# Reading the interface of a minibinder against a CopG domain protein

The target is a ribbon-helix-helix CopG domain-containing protein from Gammaproteobacteria. The site is mostly helical and mixes nonpolar side chains with polar and charged ones.

Target sequence: MATLPSSRGYSRDLERLQAAAARVQVTRNEAVRQVLAMYAAKPYPLSKRRLGGERDVRLAYLPLQRSVLEAVEQGAVNAGISTAEAVRQIIRDYVQGHLIRNQVRGSRHG

Starting minibinder, 70 residues: HNYPLTPQEEADFKELDRRLKELLKKMPENEARIVFDHIEESMERVRKSSDPAERAELISQMFLFIEIKS

Modelled complex:
Amino acid sequence: MATLPSSRGYSRDLERLQAAAARVQVTRNEAVRQVLAMYAAKPYPLSKRRLGGERDVRLAYLPLQRSVLEAVEQGAVNAGISTAEAVRQIIRDYVQGHLIRNQVRGSRHG
Amino acid sequence: HNYPLTPQEEADFKELDRRLKELLKKMPENEARIVFDHIEESMERVRKSSDPAERAELISQMFLFIEIKS
Repeated sequence: MATLPSSRGYSRDLERLQAAAARVQVTRNEAVRQVLAMYAAKPYPLSKRRLGGERDVRLAYLPLQRSVLEAVEQGAVNAGISTAEAVRQIIRDYVQGHLIRNQVRGSRHG
Repeated sequence: HNYPLTPQEEADFKELDRRLKELLKKMPENEARIVFDHIEESMERVRKSSDPAERAELISQMFLFIEIKS
């Protein structure tokens, strides 16, 4: 088990994720872990372009499987962005319904 | 090798199927196919796993996935 360093997420995306998670009795932190694990199962290229939005929601130190954290970190390195930005893009892709589509195509819409 | 569903897992799969059918009614056909294939694949992963924690995690992931798209 490894730990995702402290970072900030986009409040709109995290509110959507938290609302959905609450309806299925999953905490926000667990929902974030699940989303990152989904990305790690079949990583796709992330974008160098930064996402827009307010980054005012603190993501606490989040325990993750080592392999999931490594996949997210590698995606960030490959795109030339921070790990925090990679996490934000992956969450955005999930809440916008693009994550599975990106995995199928092997490319990101953006 | 498939591992039988527990009674709780059977109940969860029935509820997932119910929610999935409702979701697919709202979707264009091409998007519906992607969503359906993902859930089918996830259910198959549950059946092939002998790890109760992994099986529970996959079921939780399916509930969240369907919910966020609703």

All structures and binding outcomes here are computed, and none has been checked by experiment.

At the start, binder helix 3 runs from target E30 and Q34, past V24 and Y94, to R16 and V95. Binder helix 2 reaches target I100 and R101. Each mutant is built on and compared with the best design so far, the incumbent. Swaps always refer to binder residues.

## Mutant 1: S60T and E67K

In the S60T/E67K mutant, predicted binding is far weaker than in the starting design. Binder S60 originally hydrogen-bonds to target Q34, while binder E67 lies against target A20 and V24 and forms a salt bridge with R23. The mutant cannot be placed reliably on the target. Lysine may repel that arginine, but the threonine could also be responsible.

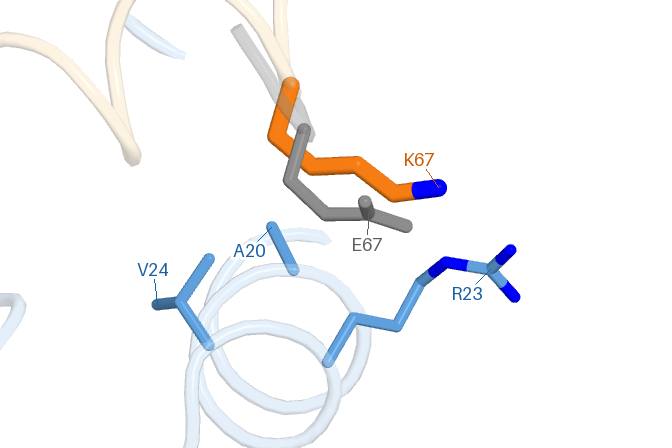
E67K beside target A20, R23 and V24, with the old side chain gray, the new one orange and the target residues blue. Throughout, dashed lines are the polar contacts of just the one model drawn; a bond that most other predictions lack is treated as absent in the text.

## Mutant 2: R19K and I34E

Introduce R19K and I34E and what you get is no real shift in predicted binding. Binder position 19 loses a marginal touch on target V24, and position 34 trades packing against target I100 for a salt bridge with R101. Binder H38 and F65 also pick up target M38. Gains and losses may cancel, and the incumbent stays.

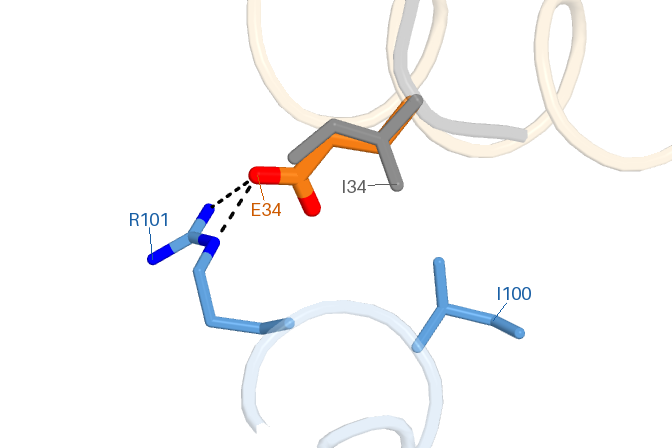
I34E with target I100 and R101.

## Mutant 3: S60E

Here's what S60E does to this binder: it sharply lowers predicted affinity. The serine that bonded to target Q34 is gone, and no convincing bound arrangement emerges. A likely reason is charge, since the new carboxylate would sit near target E30, which already has binder E57 close by.

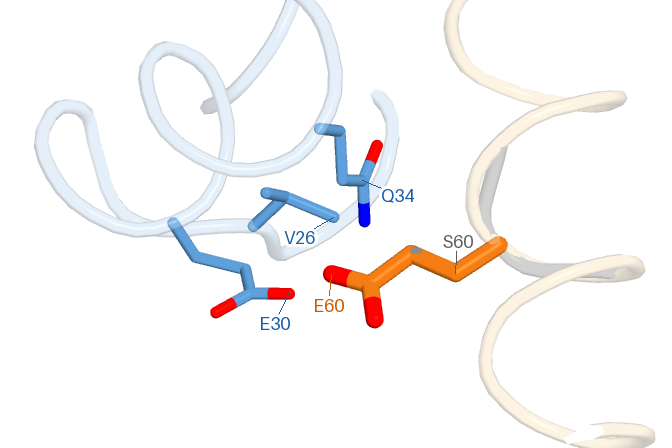
S60E laid onto the incumbent's pose, near target V26, E30 and Q34.

## Mutant 4: F63I, L64V and F65L

With F63I, L64V and F65L, the modelled hold on the target is far weaker. In the incumbent, F63 rests on target V24, L64 nestles among target A20, A21, V24, A31 and Y94, and F65 meets target I100. The mutant has no dependable pose. Valine may be too short to fill the leucine's space, though the three effects cannot be separated.

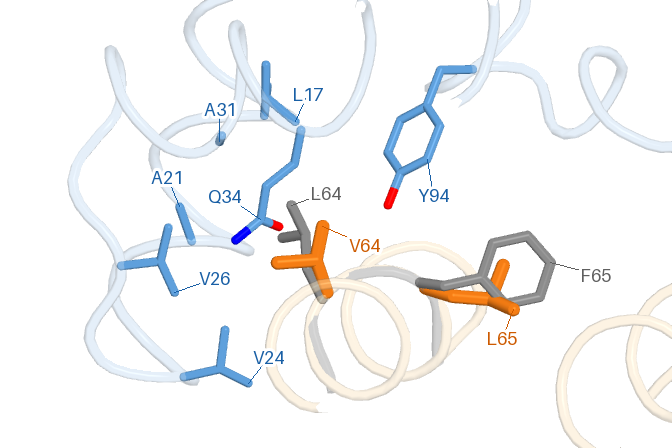
L64V and F65L overlaid on the incumbent's pose, with target L17, A21, V24, V26, A31, Q34 and Y94.

## Mutant 5: Q61K

Make the Q61K swap and you get a steep decline in predicted binding. Binder Q61 sits against target Q34, and with lysine there the placement of the whole binder becomes uncertain. This spot may suit a neutral amide because partly burying a charge is costly.

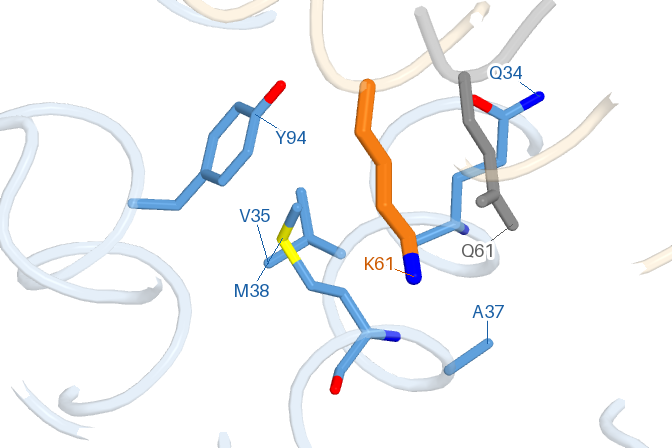
Q61K among target Q34, V35, A37, M38 and Y94.

## Mutant 6: E57N and S60L

Together, E57N and S60L raise predicted affinity. Binder N57 removes a negative charge near target E30 and hydrogen-bonds to target Q34. Binder L60 gives up the serine's hydrogen bond but lies across target V26, E30 and Q34.

Nearby, binder Q61 gains a hydrogen bond to target Q34 and contact with M38. Binder L64 gains a backbone hydrogen bond to target Y94 while leaving A21 and V24, and binder I34 eases off target I100. Charge relief and added packing could both contribute. This mutant becomes the incumbent.

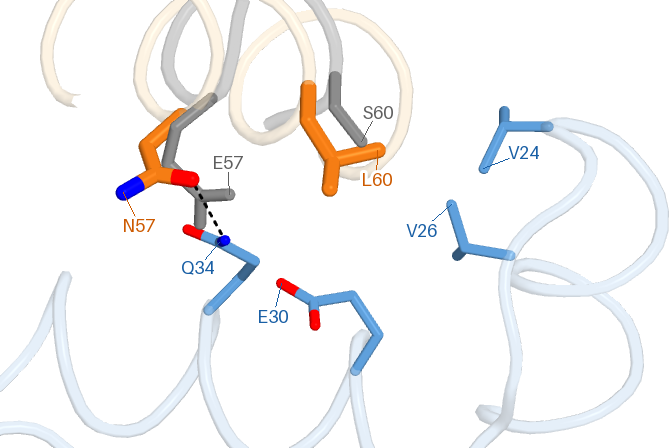
S60L and E57N with target V24, V26, E30 and Q34.

## Mutant 7: E67A

In the E67A mutant, the predicted bond with the target is stronger than in the incumbent. Alanine loses the salt bridge to target R23 and the contact with V24, but still touches A20 and makes a backbone hydrogen bond with R23. Binder I68 also gains packing against target A20. A small, helix-favoring residue may let the helix seat better, outweighing the ion pair. E67A carries forward.

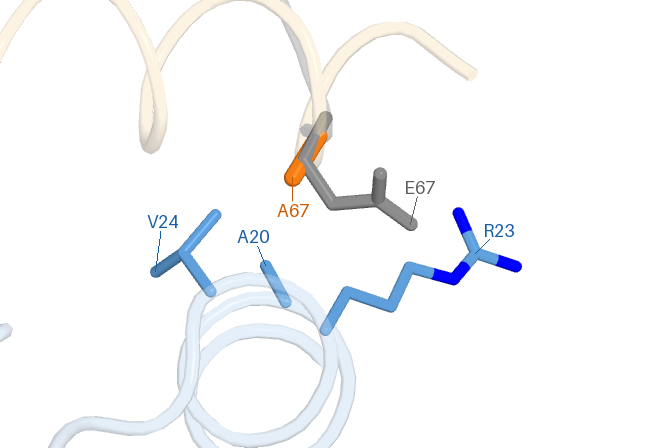
E67A facing target A20, R23 and V24.

## Mutant 8: R19K and D37L

Introduce R19K and D37L and computed binding hardly moves. Binder R19 only grazes target R23 and V24, and lysine makes no lasting contact. Position 37 makes none with either side chain, so both swaps seem peripheral. Neither is kept.

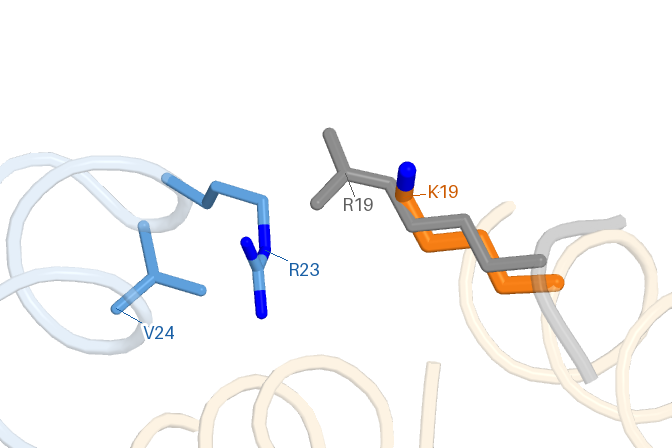
R19K with target R23 and V24.

## Mutant 9: H38F and K69L

Here's what H38F and K69L do: they leave predicted affinity about the same. Phenylalanine leans on target I100 as histidine did, and binder position 69 still just brushes target G97. Binder I34 regains packing against target I100, but the incumbent stays.

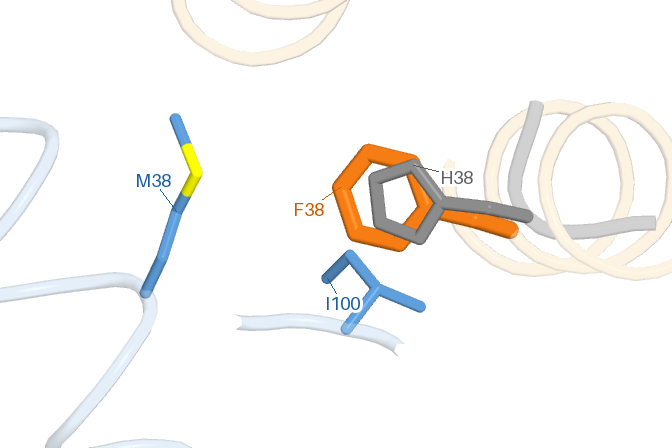
H38F beside target M38 and I100.

## Mutant 10: I68M

The I68M mutant is predicted to bind about as strongly as the incumbent. Methionine keeps the packing against target R16, A20, Y94 and V95 and adds L17, while the backbone hydrogen bond to R16 disappears. Binder I34 gains contact with target R101. It looks like an even trade, and isoleucine stays.

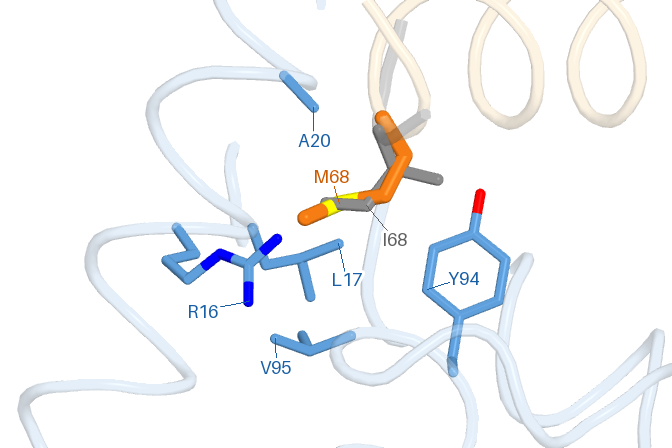
I68M among target R16, L17, A20, Y94 and V95.

## Mutant 11: I34Q and L60Y

Put in I34Q and L60Y and you get a large drop in predicted binding, with no trustworthy pose. Binder I34 only skims target I100 and R101, whereas L60 fits against target V26, E30 and Q34. That makes the bulkier tyrosine the likelier cause, although it is not tested alone.

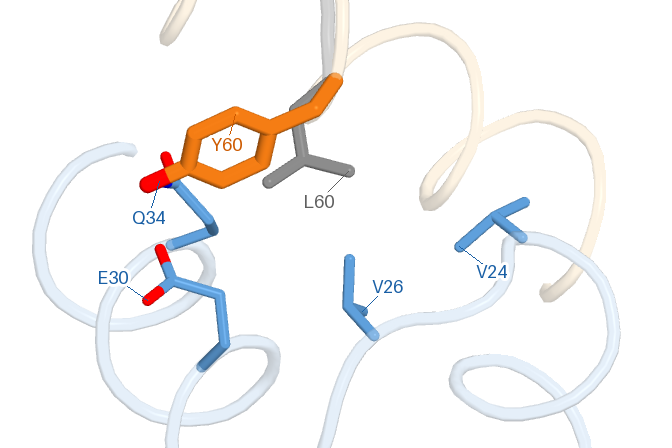
L60Y laid onto the incumbent's pose, with target V24, V26, E30 and Q34.

## Mutant 12: F63L

F63L leaves expected affinity essentially unchanged. Both side chains rest on target V24, suggesting that this nonpolar contact does not need an aromatic ring. The incumbent keeps F63.

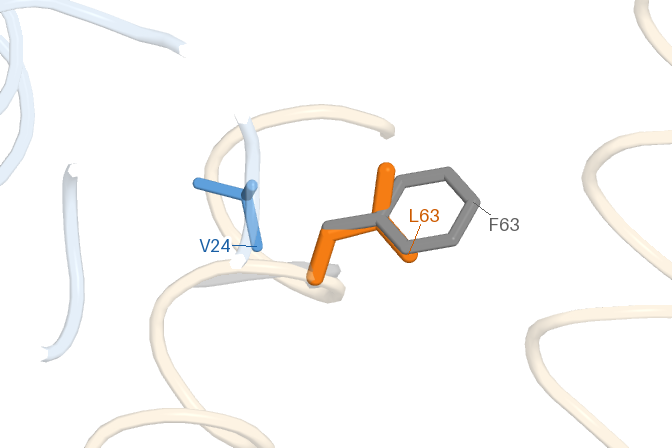
F63L next to target V24.

## Mutant 13: H38W, L60G and S70Y

In the H38W/L60G/S70Y mutant, modelled binding is far weaker. Tryptophan still meets target I100, and tyrosine loses the serine's faint touch on target R23. Glycine gives up all of the leucine's packing. Binder N57 also lets go of target Q34, and binder F65 loses its backbone hydrogen bond to target Y94.

New contacts, including a salt bridge from binder E31 to target R101, do not compensate. Glycine plausibly leaves a gap and loosens helix 3, but the other swaps may contribute.

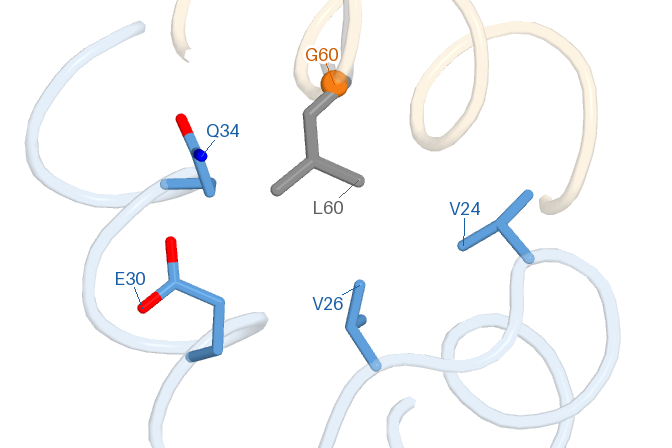
L60G with target V24, V26, E30 and Q34.

## Mutant 14: L64I

Introduce L64I and what you get is a decline in predicted binding. Isoleucine still touches target A31 and Y94 and adds Q34, but loses A20 and the backbone hydrogen bond to Y94. The two side chains are the same size, so branching next to the backbone probably spoils the fit.

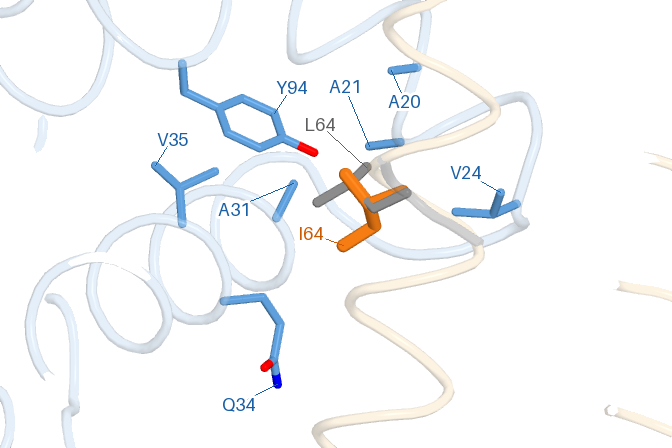
L64I among target A20, A21, V24, A31, Q34, V35 and Y94.

## Mutant 15: H38M

Here's what H38M does to this binder: it lowers computed affinity. Histidine and methionine both lie against target I100, so the contacts do not explain the loss.

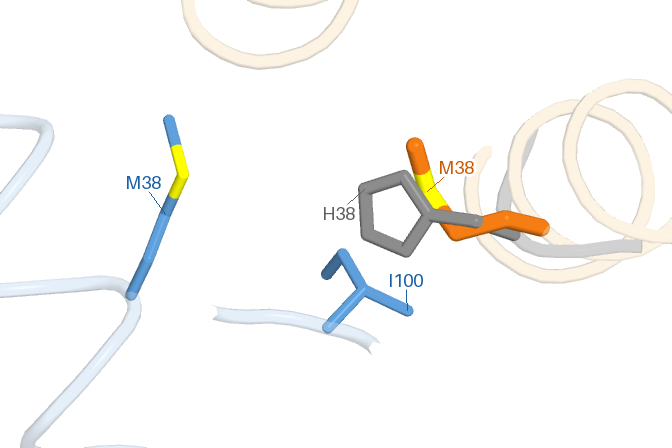
The binder's H38M swap beside target M38 and I100.

## Mutant 16: H38G and I68L

With H38G and I68L, the predicted grip is weaker than the incumbent's. Glycine cannot reach target I100. Leucine retains target A20 and Y94 but loses V95 and R16, including the backbone hydrogen bond. Either swap could account for the decline.

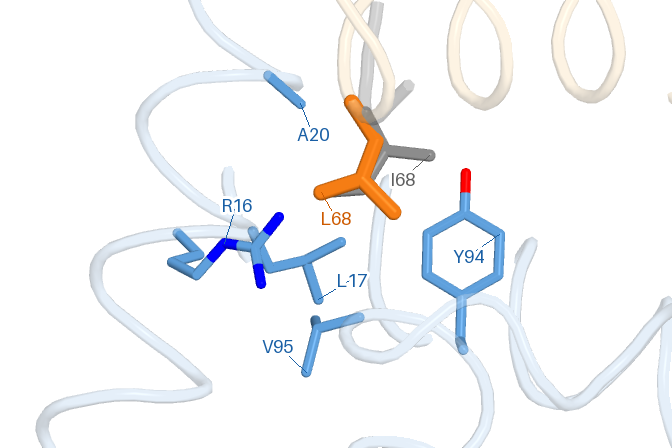
I68L with target R16, L17, A20, Y94 and V95.

## Mutant 17: K21A, H38F and F65L

Combine K21A, H38F and F65L and you get an improvement in predicted binding. Binder F38 reaches target M38 as well as I100, and binder I34 settles onto I100 too. Binder L65 preserves the contact with target I100 and the backbone hydrogen bond to Y94. Binder position 21 has no stable target contact before or after.

H38F brought no gain alongside K69L, so perhaps the smaller residue at 65 makes room for the ring. No mutant isolates the cause, and all three swaps enter the incumbent.

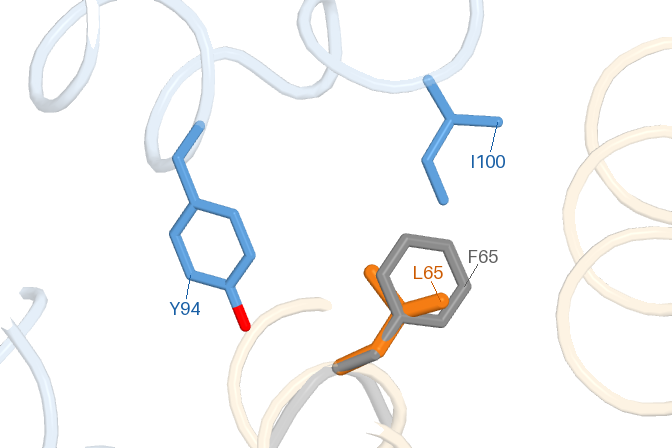
F65L beside target Y94 and I100.

## Mutant 18: N57R, F63M and L64I

Together, N57R, F63M and L64I greatly lower predicted affinity. Arginine loses the asparagine's hydrogen bond and only grazes target Q34 and Q65. Methionine maintains contact with target V24, while isoleucine again loses target A20 and the backbone bond to Y94. The drop exceeds that of L64I alone, possibly because the hold on target Q34 also suffers.

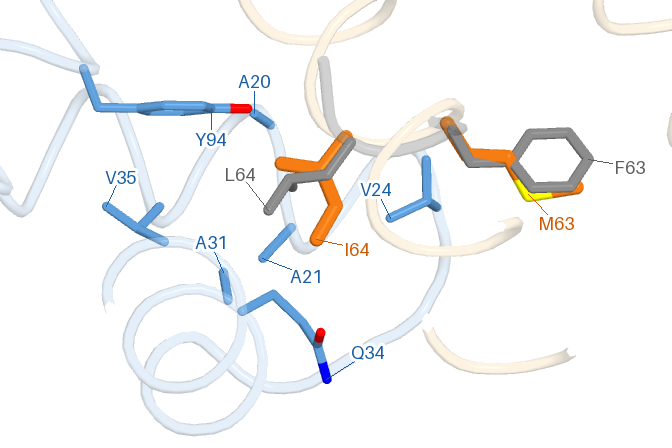
L64I and F63M with target A20, A21, V24, A31, Q34, V35 and Y94.

## The final design and what this target wants

The best design is mutant 17, which carries K21A, H38F, E57N, S60L, F65L and E67A. It is predicted to bind far better than the start, with a confidently modelled interface.

Final sequence: HNYPLTPQEEADFKELDRRLAELLKKMPENEARIVFDFIEESMERVRKSSDPAERANLILQMFLLIAIKS

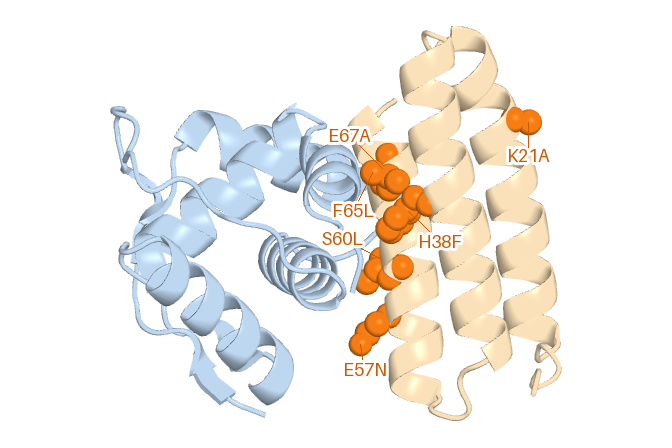
The final complex, with the target pale blue, the binder pale orange and side chains that differ from the start as orange spheres.

The predictions favor an interface carried by a largely nonpolar face of binder helix 3. They prefer leucine at 60 against target V26, E30 and Q34, and leucine at 64 against target A20, A31 and Y94. Neutral amides at binder 57 and 61 hydrogen-bond to target Q34, and alanine at 67 does better than a salt-bridging glutamate.

Other binder positions allow some choice: phenylalanine or leucine at 63, and isoleucine or methionine at 68. Around target I100, the favored combination is binder I34, F38 and L65.

In the binder, the predictions argue against glutamate at 60, lysine at 61, isoleucine at 64 and methionine at 38. Glycine or tyrosine at 60, valine at 64, arginine at 57 and lysine at 67 also look risky, although each appears only alongside other swaps.